The target is a DNA-directed RNA polymerase from a viral metagenome, possibly just one domain of it.

Target sequence: MDLHPEVKPIFRNEVNDALKQPRITMPFFTKYEFVVLMSARAQQIAEGSKPLVSLDGLRTSDPRFLDRVVRREIEQRKLPYLIRRQLPSGLSEYWSAQELELIW

Starting nanobody, numbered sequentially rather than by an antibody scheme: QVQLQESGGGLVQAGGSLRLSCAASGNVDSILALGWYRQAPGKEREFVAAISRIGKARYADSVKGRFTISRDNAKNTVYLQMNSLKPEDTAVYYCASLDLDYWGQGTQVTVSS

Backbone model:
């Protein structure tokens, strides 16, 4: 079964009904989903969006500073993103990024 | 290329216990999580439990409190301890990888009343 994930911000109430459908995939981030979410969110912060978490213990001189901020946002379940997983059957599952566990 | 092999299925009385095993071989470093699915006759395959390489576990609501998933990293093996079994748990149990690219052949679990 090949997953075909899509990651986007949550903007519409009709998405809430999709999140109530039964899901068969595992409730863990895939590497692809993590990379896409990380890249999209890091770019938003670089463009001026406010971090949703405390920056205590993080150094702005760190070349990985934005990655560490976004990772903290994911771990604290602050990011309101929708992840779509297209199943081989053609049906789609939808997950909030806040429902998924980071496993690395 | 990863191969998954289940074992431990069988016939058990309601209220009894079974332990399923899923042994992974091949390129096991690529496997971030393994899980169990089950399919009863005439029903769709459903998620049962999963465990990550770092030991984080998740369960379907229908099995929470009765089933425990664990892993032995030295053996690249994941176990599903099934307690307080009910006839509704009767199904073929499949081991699968996180991306659902790799599946085992399945092991039959039958719970008699």
């Amino acid at each position: 079964m090949d997953l075909h994930p899509e990651v986007k911000p949550i903007f519409r109430n009709e998405v809430n009904d999709a999140l109530k459908q039964p899901r068969i995939t595992m409730p863990f981030f895939t590497k692809y989903e993590f990379v896409v979410l990380m890249s999209a969110r890091a770019q938003q912060i670089a463009e001026g969006s406010k971090p949703l978490v405390s920056l205590d213990g993080l150094r702005t001189s760190d070349p990985r500073f934005l990655d560490r901020v976004v990772r903290r946002e994911i771990e604290q379940r602050k990011l309101p993103y929708l992840i779509r997983r297209q199943l081989p059957s053609g049906l789609s599952e939808y997950w909030s990024a806040q429902e998924l566990e980071l496993i690395w | 290329q990863v191969q998954l092999q289940e074992s431990g299925g069988g016939l058990v009385q309601a209220g009894g216990s079974l332990r399923l095993s899923c042994a992974a071989s091949g390129n096991v470093d690529s496997i971030l999580a393994l899980g169990w699915y089950r399919q009863a006759p005439g029903k769709e395959r459903e998620f049962v439990a999963a465990i990550s390489r770092i030991g984080k576990a998740r369960y379907a609501d229908s099995v929470k409190g009765r089933f425990t998933i664990s892993r032995d990293n030295a053996k690249n093996t994941v176990y599903l301890q099934m307690n307080s079994l009910k006839p509704e748990d009767t199904a073929v149990y499949y081991c699968a990888s996180l991306d659902l690219d790799y599946w085992g052949q399945g092991t039959q679990v039958t719970v008699s009343s």

All structures and binding effects described here came from computational prediction, not from experiments at the bench.

The first design carried Asp99Asn in the nanobody's CDR3, where the aspartate only grazed the target's Met1 and Leu3. Predicted binding was stronger, and this became the parent. Asn99 made only light contact with the target's Thr30, so the gain may have come from removing a charge at the interface edge while keeping a small polar group.

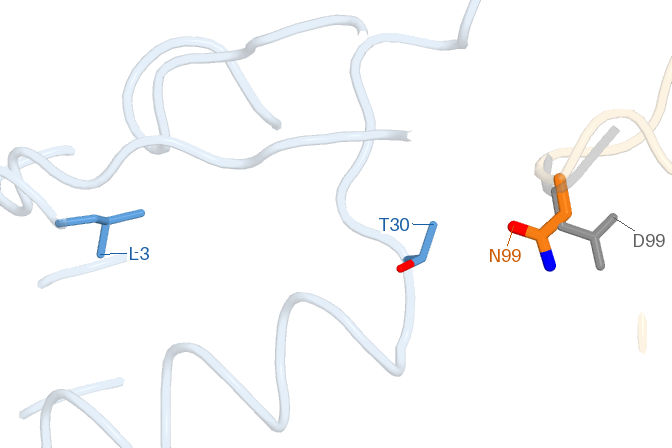
Asp99Asn near target Leu3 and Thr30, with the old side chain in gray, the new one in orange and target residues in blue. Each close-up shows one of several predicted models, with close polar atoms joined by dashes; the text goes by what most predictions agree on, which may be fewer bonds.

Next came Leu32Phe in CDR1, replacing a leucine that lay against the target's Lys31 and Trp104. It scored above the parent and was carried forward. Phe32 kept only the Trp104 contact, while the nanobody's Tyr37 picked up target Met26. A flat aromatic ring probably suited the tryptophan's indole better than leucine had.

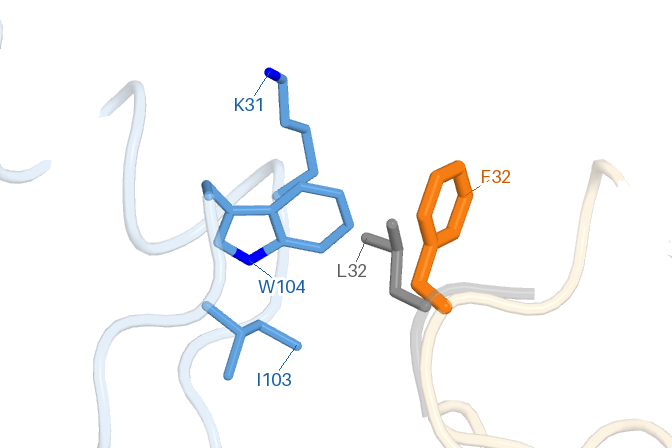
Leu32Phe with target Lys31, Ile103 and Trp104.

Phe32Tyr added a hydroxyl to that ring beside the target's Trp104. The mutation was predicted to be neutral, and Phe32 stayed. Tyrosine made the same contact, suggesting that the ring mattered and the hydroxyl added little.

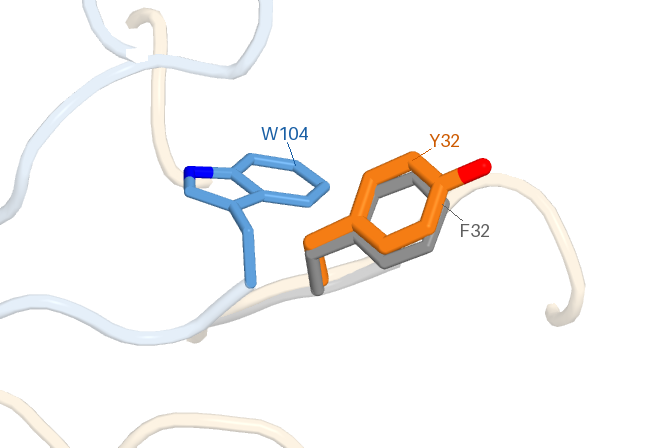
Phe32Tyr beside target Trp104.

In CDR3, Leu100Ile changed a residue that rested on the target's Thr25. Predicted binding was far weaker. Ile100 lost that contact and only brushed target Ile24. The two side chains are isomers, so shape was the likely cause: isoleucine branches right next to the backbone and has less reach.

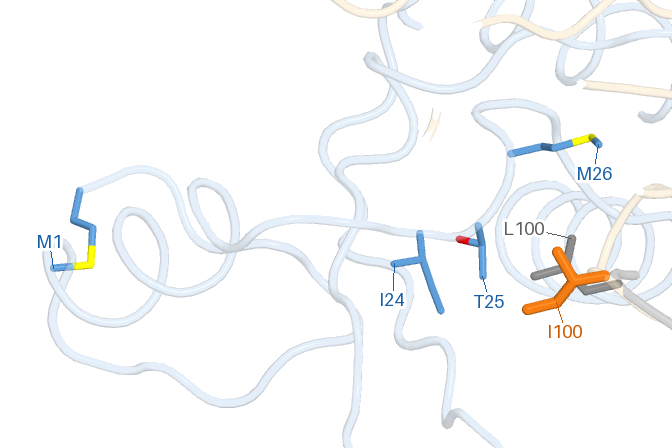
Leu100Ile with target Met1, Ile24, Thr25 and Met26.

Ser97Val, also in CDR3, replaced a serine at the fringe of the target's Met26. This design scored far below the parent. The model could not place it reliably on the target, leaving no contacts to interpret. The branched valine might have crowded the base of the loop.

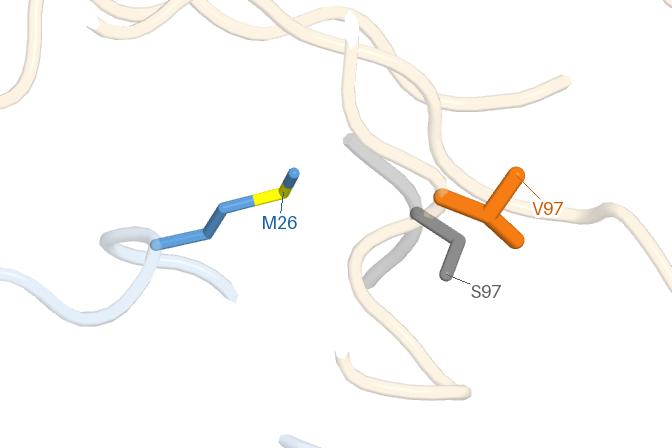
Ser97Val laid onto the parent's pose, near target Met26.

Ala33Asp put a carboxylate into CDR1 where a methyl group had sat against the target's Phe28. It was predicted to be strongly deleterious. Again no dependable binding pose emerged. A larger, charged side chain would plausibly be hard to bury against this nonpolar patch.

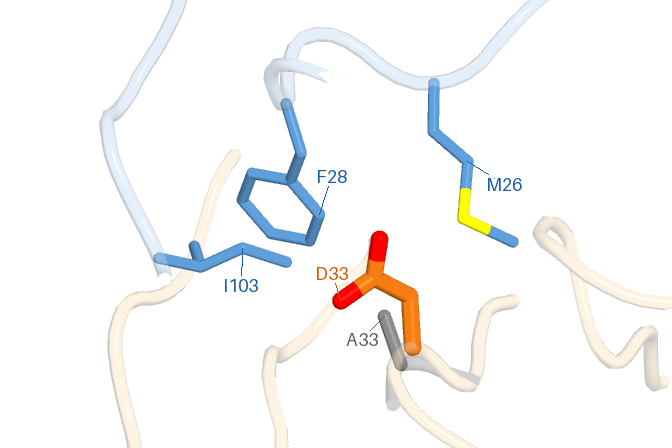
Ala33Asp overlaid on the parent's pose, with target Met26, Phe28 and Ile103.

With Leu100Ser, the leucine on target Thr25 was exchanged for a small polar residue. Predicted binding fell far short of the parent's. Ser100 made no consistent contact with the target, presumably because it was too short to cover the surface leucine had reached.

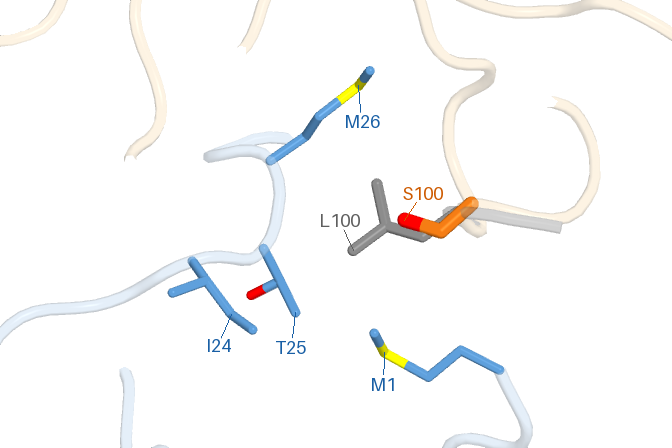
Leu100Ser with target Met1, Ile24, Thr25 and Met26.

Asn99Leu replaced the asparagine, which in the parent lightly touched the target's Leu3 and Thr30. The design scored below the parent. Leu99 did pack against target Thr30 and Arg85, while the nanobody's Leu98 gained a backbone hydrogen bond to Met26 and its Leu100 reached Ile24. However, the nanobody's Tyr37, Phe47 and Leu98 lost their packing on target Met26, Pro27 and Phe28, respectively. The leucine seemed to shift the binder, trading central contacts for peripheral ones.

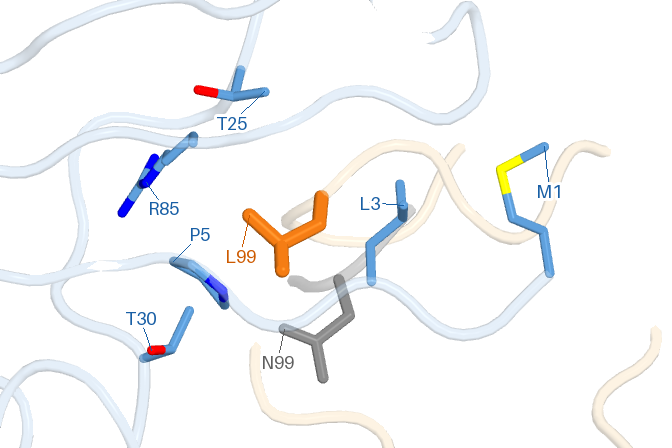
Asn99Leu among target residues including Leu3, Thr30 and Arg85.

Leu100Met offered a flexible, unbranched chain in place of the leucine on target Thr25. Predicted binding was essentially unchanged, so leucine was retained. Met100 lay against both Ile24 and Thr25 of the target. Together with the isoleucine and serine results, this suggested a need for a fairly long hydrophobic side chain without a branch at the beta carbon.

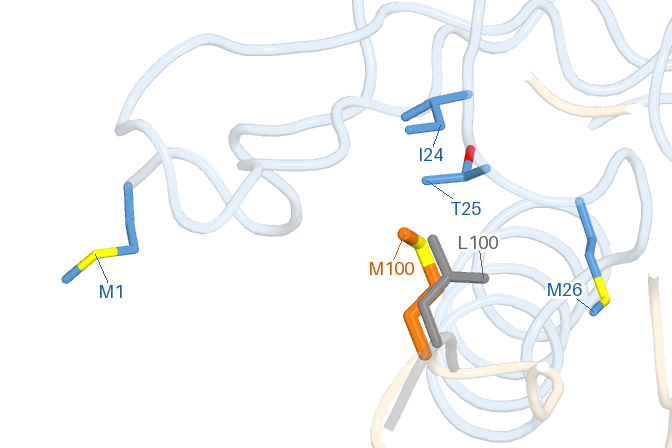
Leu100Met with target Met1, Ile24, Thr25 and Met26.

Asp29Ser altered a CDR1 residue that had no persistent contact with the target. It was predicted to be beneficial and joined Phe32 and Asn99 in the new parent. Ser29 made no lasting contact either, so direct interactions did not explain the gain. An effect on loop shape or overall charge was possible.

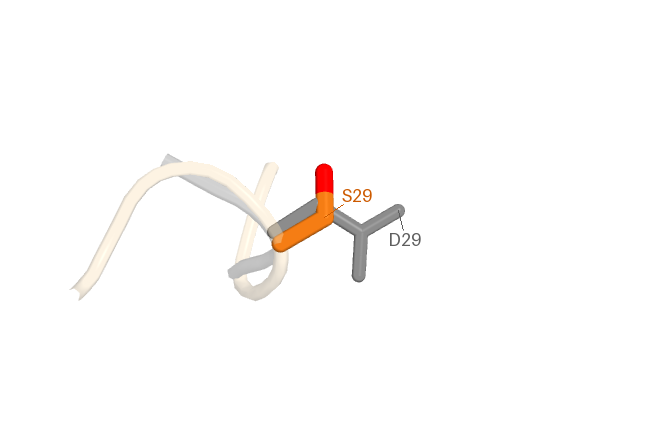
Asp29Ser, with no target residue close enough to be drawn.

Leu98Asn changed a CDR3 residue that in this parent touched the target's Met26, Phe28 and Trp104. The result was weaker predicted binding. Asn98 only skimmed Met26, and the nanobody's Phe32 also lost its contact with Trp104. A polar amide was probably a poor filler for this hydrophobic cluster, in which the two nanobody residues appeared to support each other.

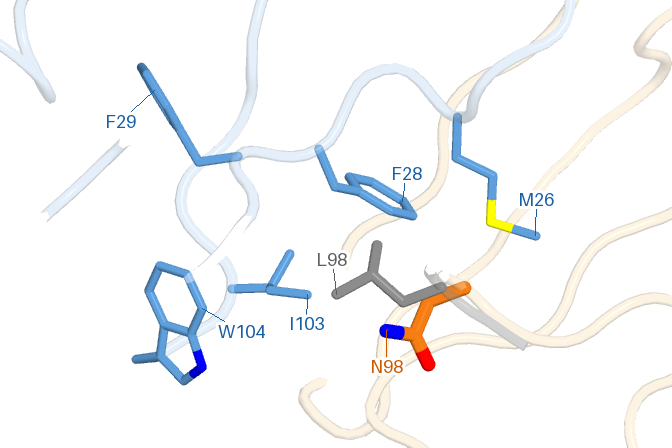
Leu98Asn with target residues including Met26, Phe28 and Trp104.

Phe32Ile swapped the ring on target Trp104 for a branched aliphatic group. It scored far below the parent. Ile32 touched both Ile103 and Trp104 of the target, the nanobody's Tyr37 gained a hydrogen bond to the Met26 backbone, and its Leu100 reached Met1. Yet Leu98 no longer met Trp104. The contacts hardly accounted for so large a drop, but hydrophobicity alone did not seem to substitute for the ring.

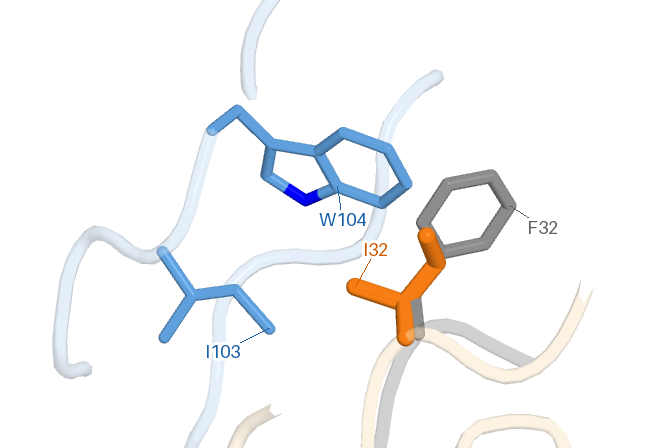
Phe32Ile beside target Ile103 and Trp104.

Ala33Tyr introduced a large aromatic residue where alanine met the target's Phe28. Predicted binding was much weaker, and the complex could not be modelled with confidence. Since aspartate had fared similarly, the simplest inference was that this position had little room for anything larger than alanine.

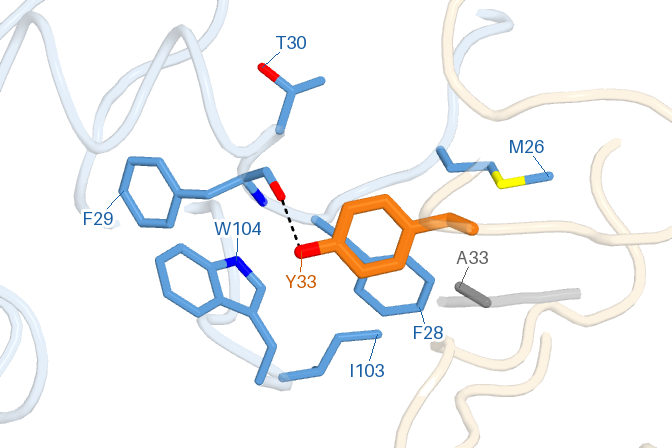
Ala33Tyr with target residues including Met26, Phe28 and Ile103.

In CDR2, Arg58Ile removed an arginine that lay along the target's Pro27 and Phe28 and hydrogen bonded to the backbone of Pro27 and Glu99, though it also sat near the like charge of target Arg77. The mutation was predicted to be deleterious. Ile58 still packed on Pro27 and Phe28 and added target Glu101, but the hydrogen bonds were gone, as was the contact between the nanobody's Leu98 and Trp104. Those bonds were probably worth more than any relief from charge repulsion.

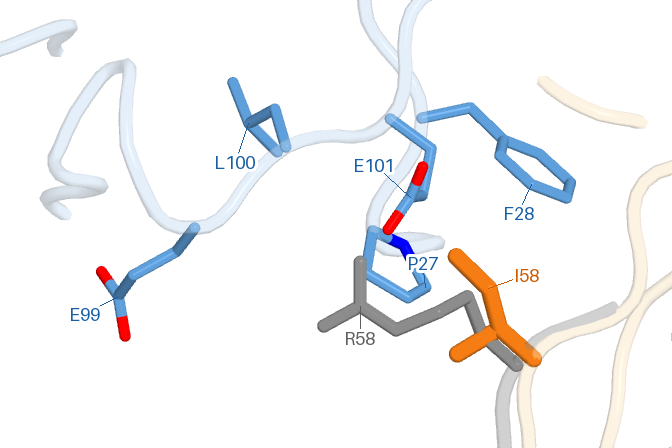
Arg58Ile with target residues including Pro27, Phe28, Glu99 and Glu101.

Phe32Asp placed a negative charge where the ring had met target Trp104. This design scored below the parent. Asp32 still touched the tryptophan. Elsewhere, the nanobody's Arg58 gained a salt bridge to target Glu101 but lost its hydrogen bond to the Pro27 backbone, and Leu100 reached Met1. A small carboxylate likely covered the indole poorly, though the contacts did not explain why it cost less than isoleucine.

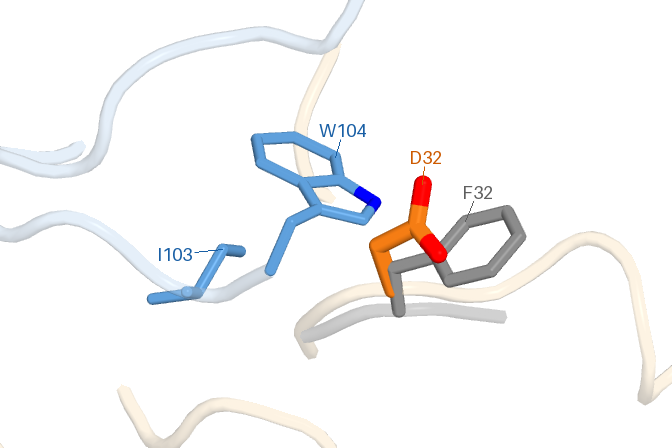
Phe32Asp beside target Ile103 and Trp104.

Leu34Ala shortened a CDR1 residue that made only slight contact with the target's Met26. Predicted binding was far weaker. Ala34 kept that marginal contact, but the nanobody's Tyr37 came off Met26 and its Leu98 came off Trp104. Leu34 may therefore have acted mainly as a support, holding neighboring side chains in place.

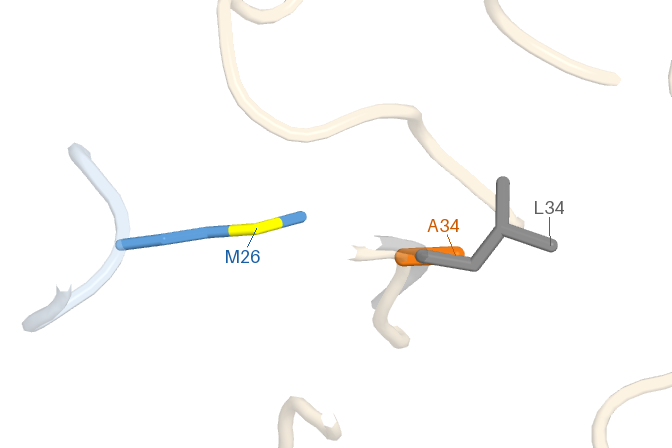
Leu34Ala near target Met26.

Phe32Gln put a neutral polar side chain in place of the ring on target Trp104. It was predicted to be deleterious. Gln32 kept a contact with the tryptophan, but the nanobody's Leu98 lost its own. As with the other nonaromatic residues here, merely touching Trp104 appeared insufficient.

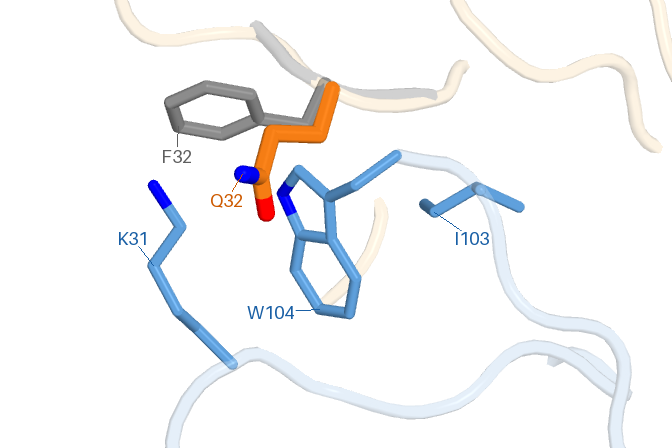
Phe32Gln with target Lys31, Ile103 and Trp104.

The best design overall was Asp29Ser/Leu32Phe/Asp99Asn, which scored far above the starting nanobody and had a confidently predicted interface.

Final sequence: QVQLQESGGGLVQAGGSLRLSCAASGNVSSIFALGWYRQAPGKEREFVAAISRIGKARYADSVKGRFTISRDNAKNTVYLQMNSLKPEDTAVYYCASLNLDYWGQGTQVTVSS

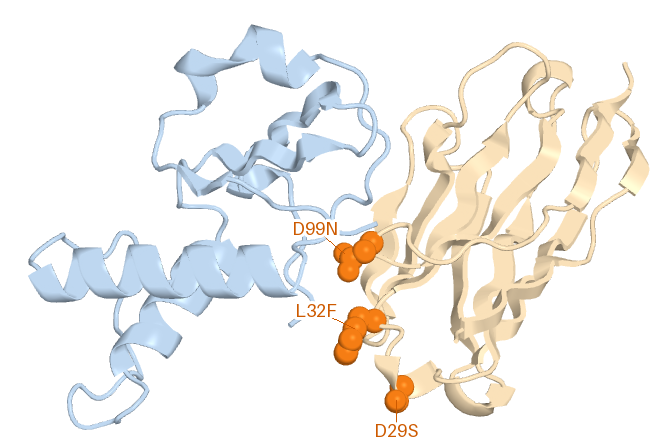
The whole final complex, with the target in pale blue, the nanobody in pale orange and the side chains that differ from the start as orange spheres.

The predictions favored a binder that covered two largely hydrophobic loop segments of the target, Ile24 to Phe28 and the C-terminal Ile103 and Trp104. On the nanobody, that meant an aromatic residue at 32, either Phe or Tyr, against Trp104, a small alanine at 33 against Phe28, and leucine at 98 spanning Met26, Phe28 and Trp104. Position 100 did best with Leu or Met on target Thr25. The nanobody's Tyr37, Phe47, Ala50, Ser52 and Ile54 completed this surface, although none was varied.

Polar contacts bordered that patch. Arginine was preferred to isoleucine at nanobody position 58, probably for its hydrogen bonds to the target backbone, and the untested Lys56 formed a salt bridge with target Glu101. Asparagine was favored over both aspartate and leucine at nanobody position 99, and serine over aspartate at 29.

The changes to avoid in the nanobody, according to the predictions, were larger residues at 33, nonaromatic ones at 32, a polar residue at 98, and short or beta-branched side chains at 100. Ser97 and Leu34 were also best left alone, since the mutation tried at each was very costly even though both made little direct contact with the target.